Mutating a nanobody against a bacterial tRNA-specific adenosine deaminase

Target, tRNA-specific adenosine deaminase: MSLDALTEPDRRWMKKALREAERAFEAGEVPVGAVVVQHDESGSDGDSKNGRSAGQSSDGRLVGRGQNRVEALDDPTAHAEMLALTAASETLGRRRLTDCTLYVTLEPCPMCAGALVQARLGRLVFGAFDEKAGAASTLYQIPQDERLNHRVEVTSGLEEERAAGLLQAFFQKQRA

Starting nanobody, numbered sequentially: EVQLVESGGGLVQAGGSLRLSCVASGIIISDDLLAWYRQPPGNERDWVATILKETIAYADSVKGRFTVSRDNAKNTLYLQMNSLEPEDTATYYCWDHTNDIWGQGTLVTVSS

A model of the two together, with the target as the first chain:
């Protein structure tokens, strides 16, 4: 996976995911943030309903966002990715997110990686690698697994230093 | 124009103290997630401390010796460094994580 595949819009969208991670940090949550962006027009998108792809939507359209809320909701599955995917499906009124990219500050765990496949996500971009639970590169490659009925394009390491630094600060604060 | 400018670095003997300042202009930093990083000569940049509102975290290597604070009236982030050791020699940077703005750095040299 190469950072050479990254674009300037990718960096701007990851910045928004990082802001969600900051809100999670402030709320005492593991600081993971995510956004889902709908892209028009790979040119073969005959099902696009956005009527208009011009203007500032040339970068894509923000359709969902989430931050880690495990403690706030008393829900061990309330990860940033899960909340962002749910929000995106609601915004778009559909279950399949084939024209969407998820930007998330930390490599998805097995649960979230499976959810990306279930949602038929087009592309995943993540920041920091997760040595303990990472399922999009580190321990498993669930979104890319050919045995599943959908494959997700994966780009890793975007804003890795910022994402990792926030996580490092959080875990140092929690234990010391 | 938005800038962060660090100052207060210099040469100090082991066991001494320095106070670094990071002054923001063109942006209000009182609600931002801010951090101090340092880059020892010939090495990668290391995290030192992070502050967001009342929440502060420190790297283990500086805990108990370094203190982060901010003065919102002066739009300034501080790093008080006590009991300095030669291993603290580095260029110190402040970083506004929220807006992804780095300062230019201030050099701290700790001599034995």
């Amino acid at each position: 996976m190469s950072l050479d595949a990254l674009t300037e819009p990718d960096r701007r969208w990851m910045k928004k995911a990082l802001r969600e991670a900051e809100r999670a940090f402030e709320a005492g949550e593991v600081p993971v943030g995510a956004v889902v962006v709908q892209h028009d027009e790979s040119g073969s998108d005959g099902d696009s309903k956005n009527g208009r792809s011009a203007g500032q939507s040339s970068d894509g359209r923000l359709v969902g966002r989430g931050q880690n809320r495990v403690e706030a909701l008393d829900d061990p599955t309330a990860h940033a990715e899960m909340l962002a995917l749910t929000a995106a499906s609601e915004t778009l009124g559909r279950r399949r997110l084939t024209d969407c990219t998820l930007y998330v500050t930390l490599e998805p765990c097995p649960m979230c990686a499976g959810a990306l496949v279930q949602a038929r996500l087009g592309r995943l971009v993540f920041g920091a690698f997760d040595e303990k639970a990472g399922a999009a590169s580190t321990l498993y490659q669930i979104p890319q697994d050919e045995r599943l009925n959908h494959r997700v394009e994966v780009t890793s390491g975007l804003e890795e230093e910022r994402a990792a630094g926030l996580l490092q600060a959080f875990f140092q604060k929690q234990r010391a | 124009e938005v800038q962060l400018v660090e100052s207060g670095g210099g040469l100090v003997q082991a066991g001494g103290s320095l106070r670094l300042s990071c002054v923001a202009s063109g942006i209000i930093i009182s609600d931002d997630l801010l951090a101090w990083y340092r880059q020892p000569p010939g090495n990668e940049r290391d995290w030192v401390a992070t502050i967001l509102k009342e929440t502060i975290a420190y790297a283990d290597s500086v805990k108990g010796r370094f203190t982060v604070s901010r003065d919102n009236a002066k739009n300034t982030l501080y790093l008080q460094m006590n009991s300095l050791e030669p291993e603290d020699t580095a260029t110190y940077y402040c970083w506004d994580h929220t807006n992804d703005i780095w300062g230019q750095g201030t050099l701290v040299t700790v001599s034995s």

All structures and binding outcomes below were predicted by computer, and none was measured.

Variant 1. L52T+H97V+D100P changed three residues of the starting nanobody, the first incumbent. L52 in CDR2 had rested on target F25 and E26. In CDR3, H97 had touched target L18 and hydrogen-bonded to E22 and R162, while D100 had formed a salt bridge with R162. Predicted affinity was lower. No reliable binding geometry emerged, and no single mutation could be blamed.

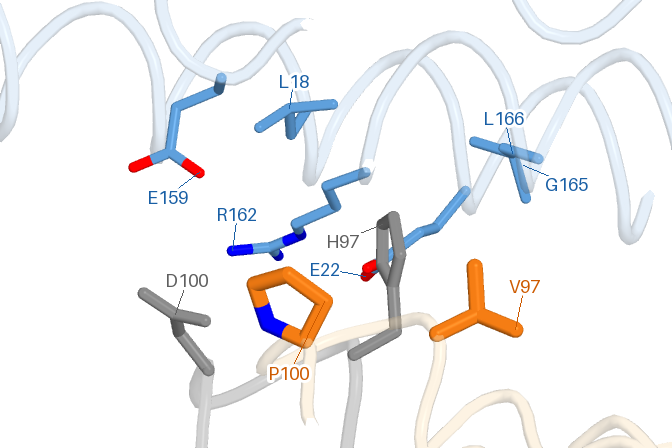
H97V and D100P near target L18, E22, E159 and R162, with old side chains gray, new ones orange and target residues blue. Each close-up shows one of several predicted models, with close polar atoms joined by dashes; the text counts only contacts that most of the models share.

Variant 2. D100E lengthened the acid that had paired with target R162, close to the like-charged E159. The result was a poorer predicted binder. Its placement was uncertain, but keeping the charge was evidently not enough.

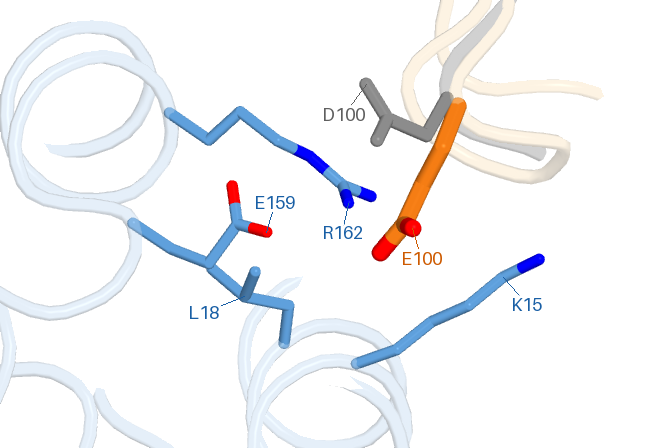
D100E laid onto the incumbent's pose, with target K15, L18, E159 and R162.

Variant 3. T98V+N99V+D100S altered three consecutive CDR3 residues. T98 had hydrogen-bonded to target R19 and E22, N99 had grazed K15 and R19, and D100 had paired with R162. This was a predicted loss. The complex could not be modelled convincingly, perhaps because several polar interactions were removed together.

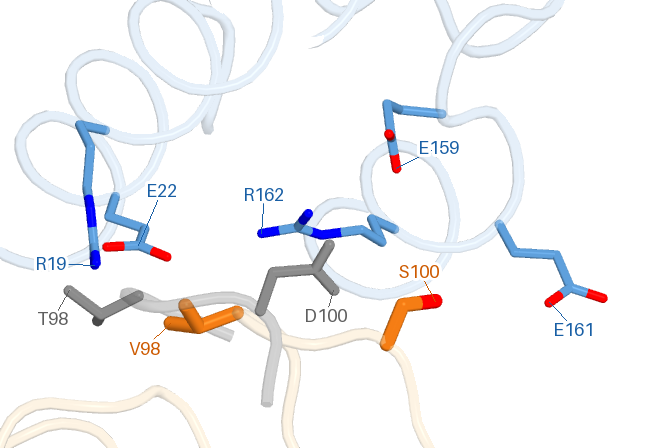
T98V and D100S beside target R19, E22, E159 and R162.

Variant 4. H97W+T98R+D100N replaced two hydrogen-bonding partners of target E22 and the salt-bridge partner of R162. Predicted affinity was about unchanged, and the incumbent stayed. The pose was too doubtful to show whether individual effects had cancelled.

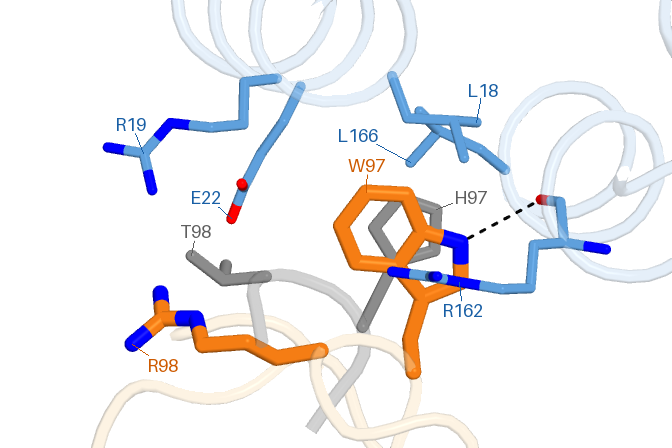
H97W and T98R among target L18, R19, E22, R162 and L166.

Variant 5. H97Y put a phenol in place of the imidazole that had lain against target L18 and hydrogen-bonded to E22. It was predicted to destabilize the complex. No dependable pose explained why, though an aromatic ring with a polar group clearly did not suffice.

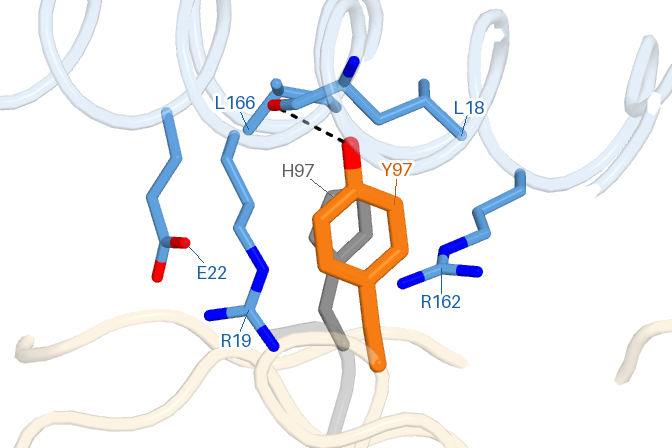
H97Y with target L18, R19, E22, R162 and L166.

Variant 6. H97W alone exchanged that same histidine, the neighbor of target L18 and E22, for an indole. Predicted affinity was much higher, and this variant became the incumbent. W97 gave up the hydrogen bond to E22 but packed against L18, E22, R162 and L166. It kept its main-chain hydrogen bond to R162 and added one to that residue's backbone. The indole probably suited the site by combining a broad nonpolar face with a well-placed NH donor.

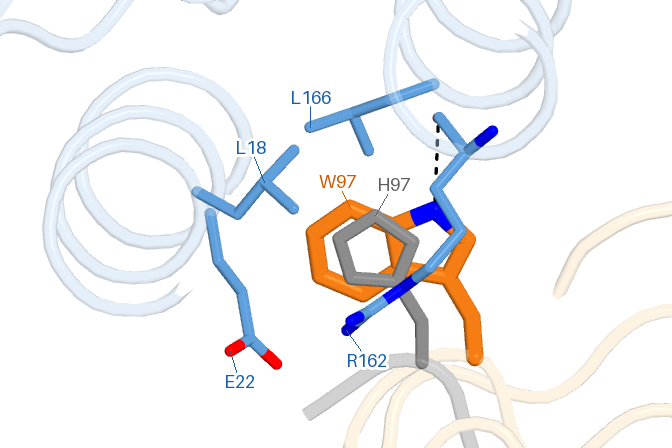
H97W with target L18, E22, R162 and L166.

Variant 7. T55D+N99H+D100N spanned CDR2 and CDR3. In the new incumbent, T55 had touched target F25 and K173, N99 had brushed R19, and D100 had leaned on R162 without a salt bridge. The variant was a poorer predicted binder. D55 formed a salt bridge with K173 but left F25, H99 made no lasting contact, and N100 stayed on R162. Nanobody L33 and K53 also lost their packing against target F25 and E26, respectively. The new ion pair may not have repaid the lost packing.

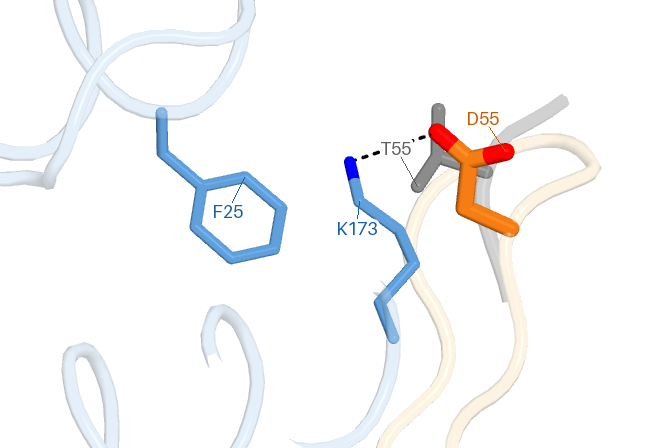
T55D beside target F25 and K173.

Variant 8. D100N alone neutralized the aspartate lying against target R162 and near E159. Predicted affinity held level, so the incumbent remained. N100 kept the R162 contact, suggesting that the charge contributed little overall and that the preceding loss came from the other mutations.

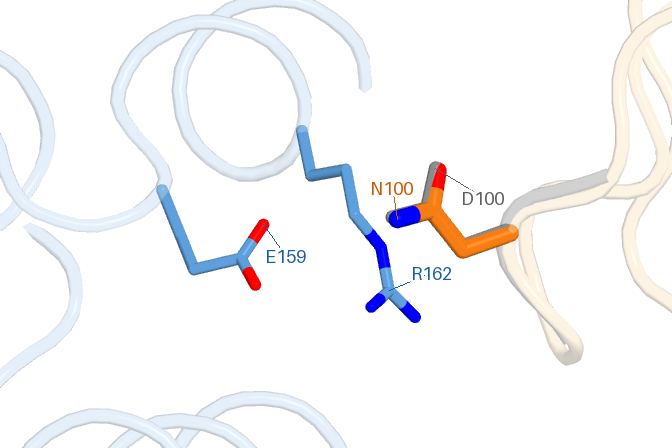
D100N beside target E159 and R162.

Variant 9. T98D introduced an acid where threonine had hydrogen-bonded to target E22 and, through its main chain, to R162. A large predicted loss followed. No trustworthy pose was found. Repulsion from E22 may have contributed, at least while nanobody D100 was also negative.

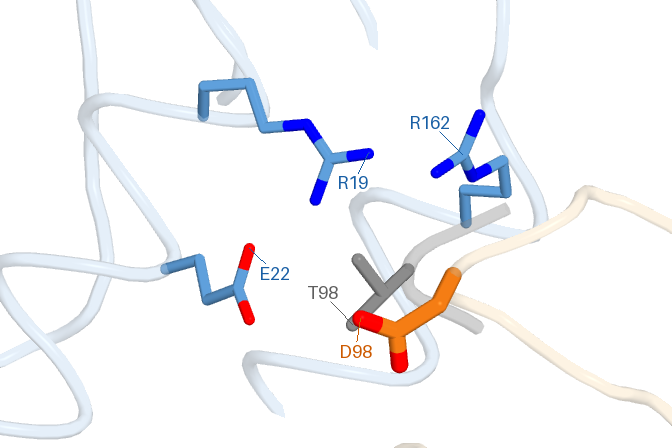
T98D with target R19, E22 and R162.

Variant 10. T50F enlarged a small CDR2 residue that had sat on target A169. Predicted affinity was lower. F50 retained A169 and also reached F25, so the contacts did not explain the loss. Touching more of the target was no guarantee of a gain.

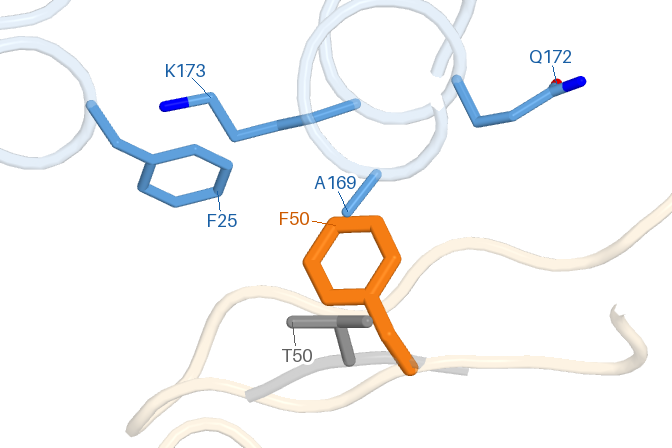
T50F with target F25, A169, Q172 and K173.

Variant 11. I29L+D32K+E54G changed two CDR1 residues and one in CDR2, none of which had consistently touched the target. It was predicted to destabilize the complex. The replacements made no steady contacts either, although nanobody R45 gained a salt bridge with target E161. Any cause was probably indirect, such as altered loop shape or charge.

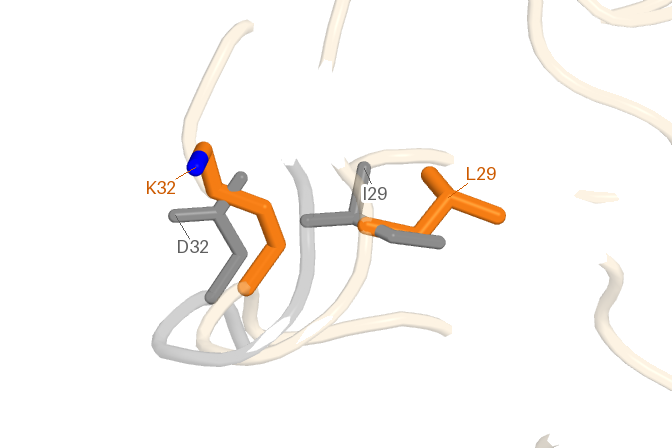
D32K and I29L, with no target residue close enough to draw.

Variant 12. D100T placed a beta-branched side chain where aspartate had contacted target R162. This was a far poorer predicted binder. Its position on the target was unresolved. Since neutral asparagine had been tolerated, shape or backbone preference was a likelier cause than lost charge.

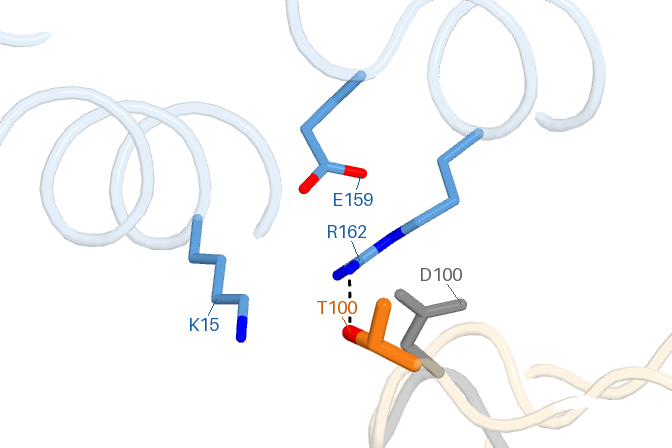
D100T with target K15, E159 and R162.

Variant 13. D100G removed the side chain that had rested on target R162. The outcome was a predicted loss. G100 only skimmed R162, and glycine may also have loosened the loop. Together, the single mutations here suggested a need for the shape that aspartate and asparagine share.

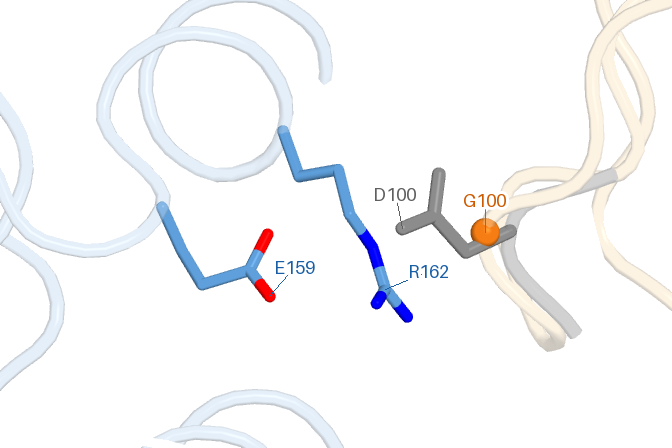
D100G near target E159 and R162.

Variant 14. T55I+T98D+D100N replaced the threonine on target F25 and K173, the threonine hydrogen-bonded to E22, and the aspartate on R162. It was predicted to stabilize the complex and became the incumbent. I55 kept both contacts and added E26. D98 formed a salt bridge with R19 and kept the main-chain bond to R162, despite lying near E22, while N100 still touched R162. T98D alone had been a large predicted loss, so context mattered. Neutralizing position 100 may have made the new acid tolerable, and isoleucine may have improved packing, but neither effect was isolated.

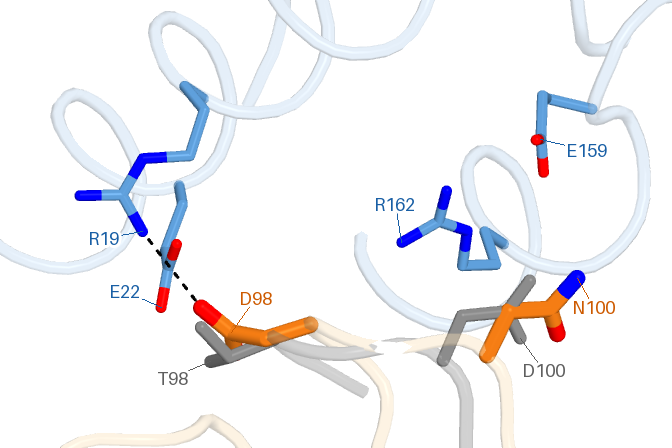
T98D and D100N with target R19, E22, E159 and R162.

Variant 15. W97F shrank the ring that had packed against target L18, E22, R162 and L166 and bonded to the R162 backbone. Predicted affinity was sharply lower. No credible pose remained. Phenylalanine lacks both the breadth and the NH of indole, and with tyrosine also disfavored, the site seemed to want tryptophan specifically.

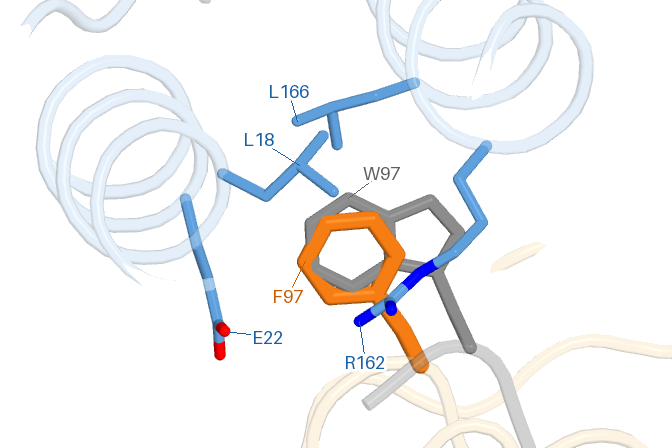
W97F with target L18, E22, R162 and L166.

Variant 16. I28S+D32H+L33V reworked CDR1, where L33 had touched target F25 and the other two residues had made no steady contact. This was a better predicted binder and took over as the incumbent. V33 lay against E22 instead of F25, while S28 and H32 stayed off the target. The smaller valine or a changed loop conformation might have improved the fit, but the contacts did not settle which mutation helped.

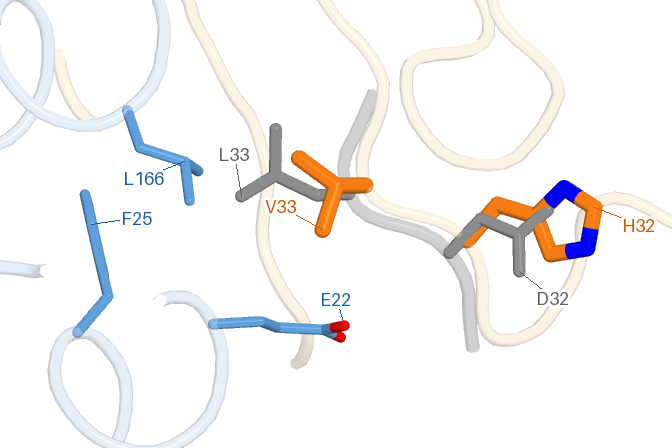
L33V and D32H, with target E22, F25 and L166.

Variant 17. W95K substituted a flexible cation for the CDR3 indole that had lain against target E161 and R162. It was predicted to destabilize the complex severely. The binding mode became uncertain. Lysine probably could not replace the ring's flat packing surface, and it may have been repelled by R162.

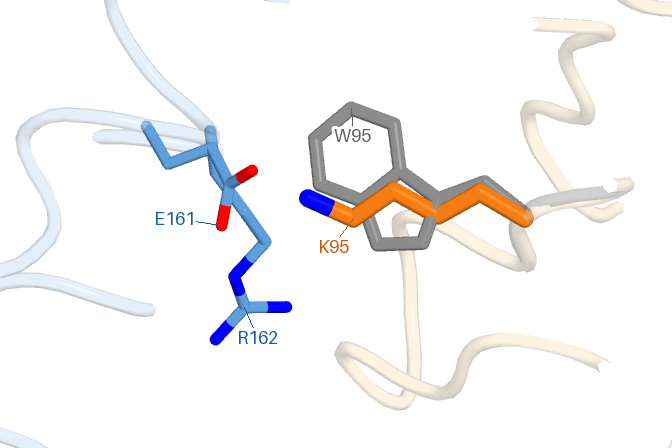
W95K laid onto the incumbent's pose, with target E161 and R162.

Variant 18. L52T+W97S+D98N changed the leucine on target E22, F25 and E26, the tryptophan on L18, E22, R162 and L166, and the aspartate paired with R19. The predicted loss was large, and the incumbent stood. The nanobody adopted a different pose, in which T52 hydrogen-bonded to E22, S97 touched G165, and N98 only grazed E161 and R162. Losing the indole was a plausible cause, though the other two mutations also gave up contacts.

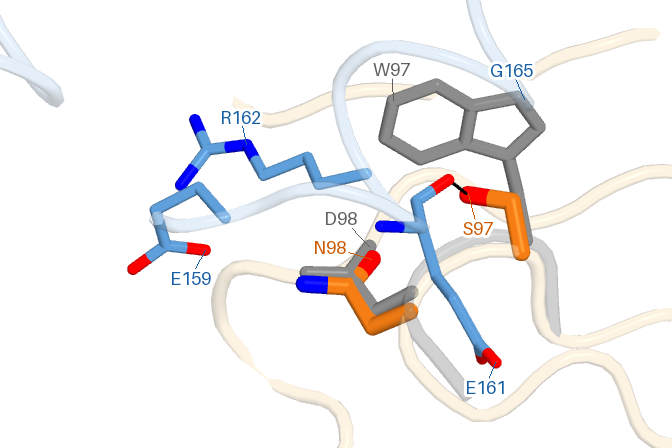
W97S and D98N with target E159, E161, R162 and G165, the incumbent laid onto the new pose.

The best design overall was variant 16, which carried I28S+D32H+L33V+T55I+H97W+T98D+D100N. Its predicted affinity was far higher than that of the starting nanobody, and its interface was modelled with confidence.

Final nanobody: EVQLVESGGGLVQAGGSLRLSCVASGISISDHVLAWYRQPPGNERDWVATILKEIIAYADSVKGRFTVSRDNAKNTLYLQMNSLEPEDTATYYCWDWDNNIWGQGTLVTVSS

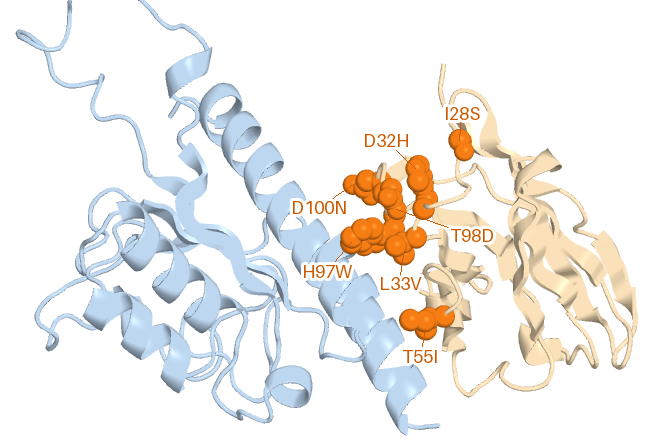
The whole final complex, with the target pale blue, the nanobody pale orange and side chains that differ from the start as orange spheres.

On this largely helical target surface, the predictions favored aromatic packing from CDR3 above all. Nanobody position 97 wanted tryptophan, covering target L18, E22, R162 and L166 and hydrogen-bonding to the R162 backbone, with W95 alongside on E161 and R162. Position 100 suited asparagine or aspartate against R162. Aspartate at 98, paired with target R19, was favored only in the company of I55 and N100.

Around target E22, F25, E26 and K173, the favored design used aliphatic side chains at nanobody positions 33, 52 and 55, with K53 also on E26. Small T50 and A57 rested on target A169. The framework completed the interface, with W47 on target Q168, A169 and Q172 and D60 paired with R175. W47, K53, A57 and D60 were never varied, so their preferences remained untested.

The predictions argued against smaller rings at nanobody position 97, lysine at 95, phenylalanine at 50, and glutamate, threonine or glycine at 100. They also discouraged adding an acid at 98 on its own, or assuming that a new salt bridge would make up for lost packing.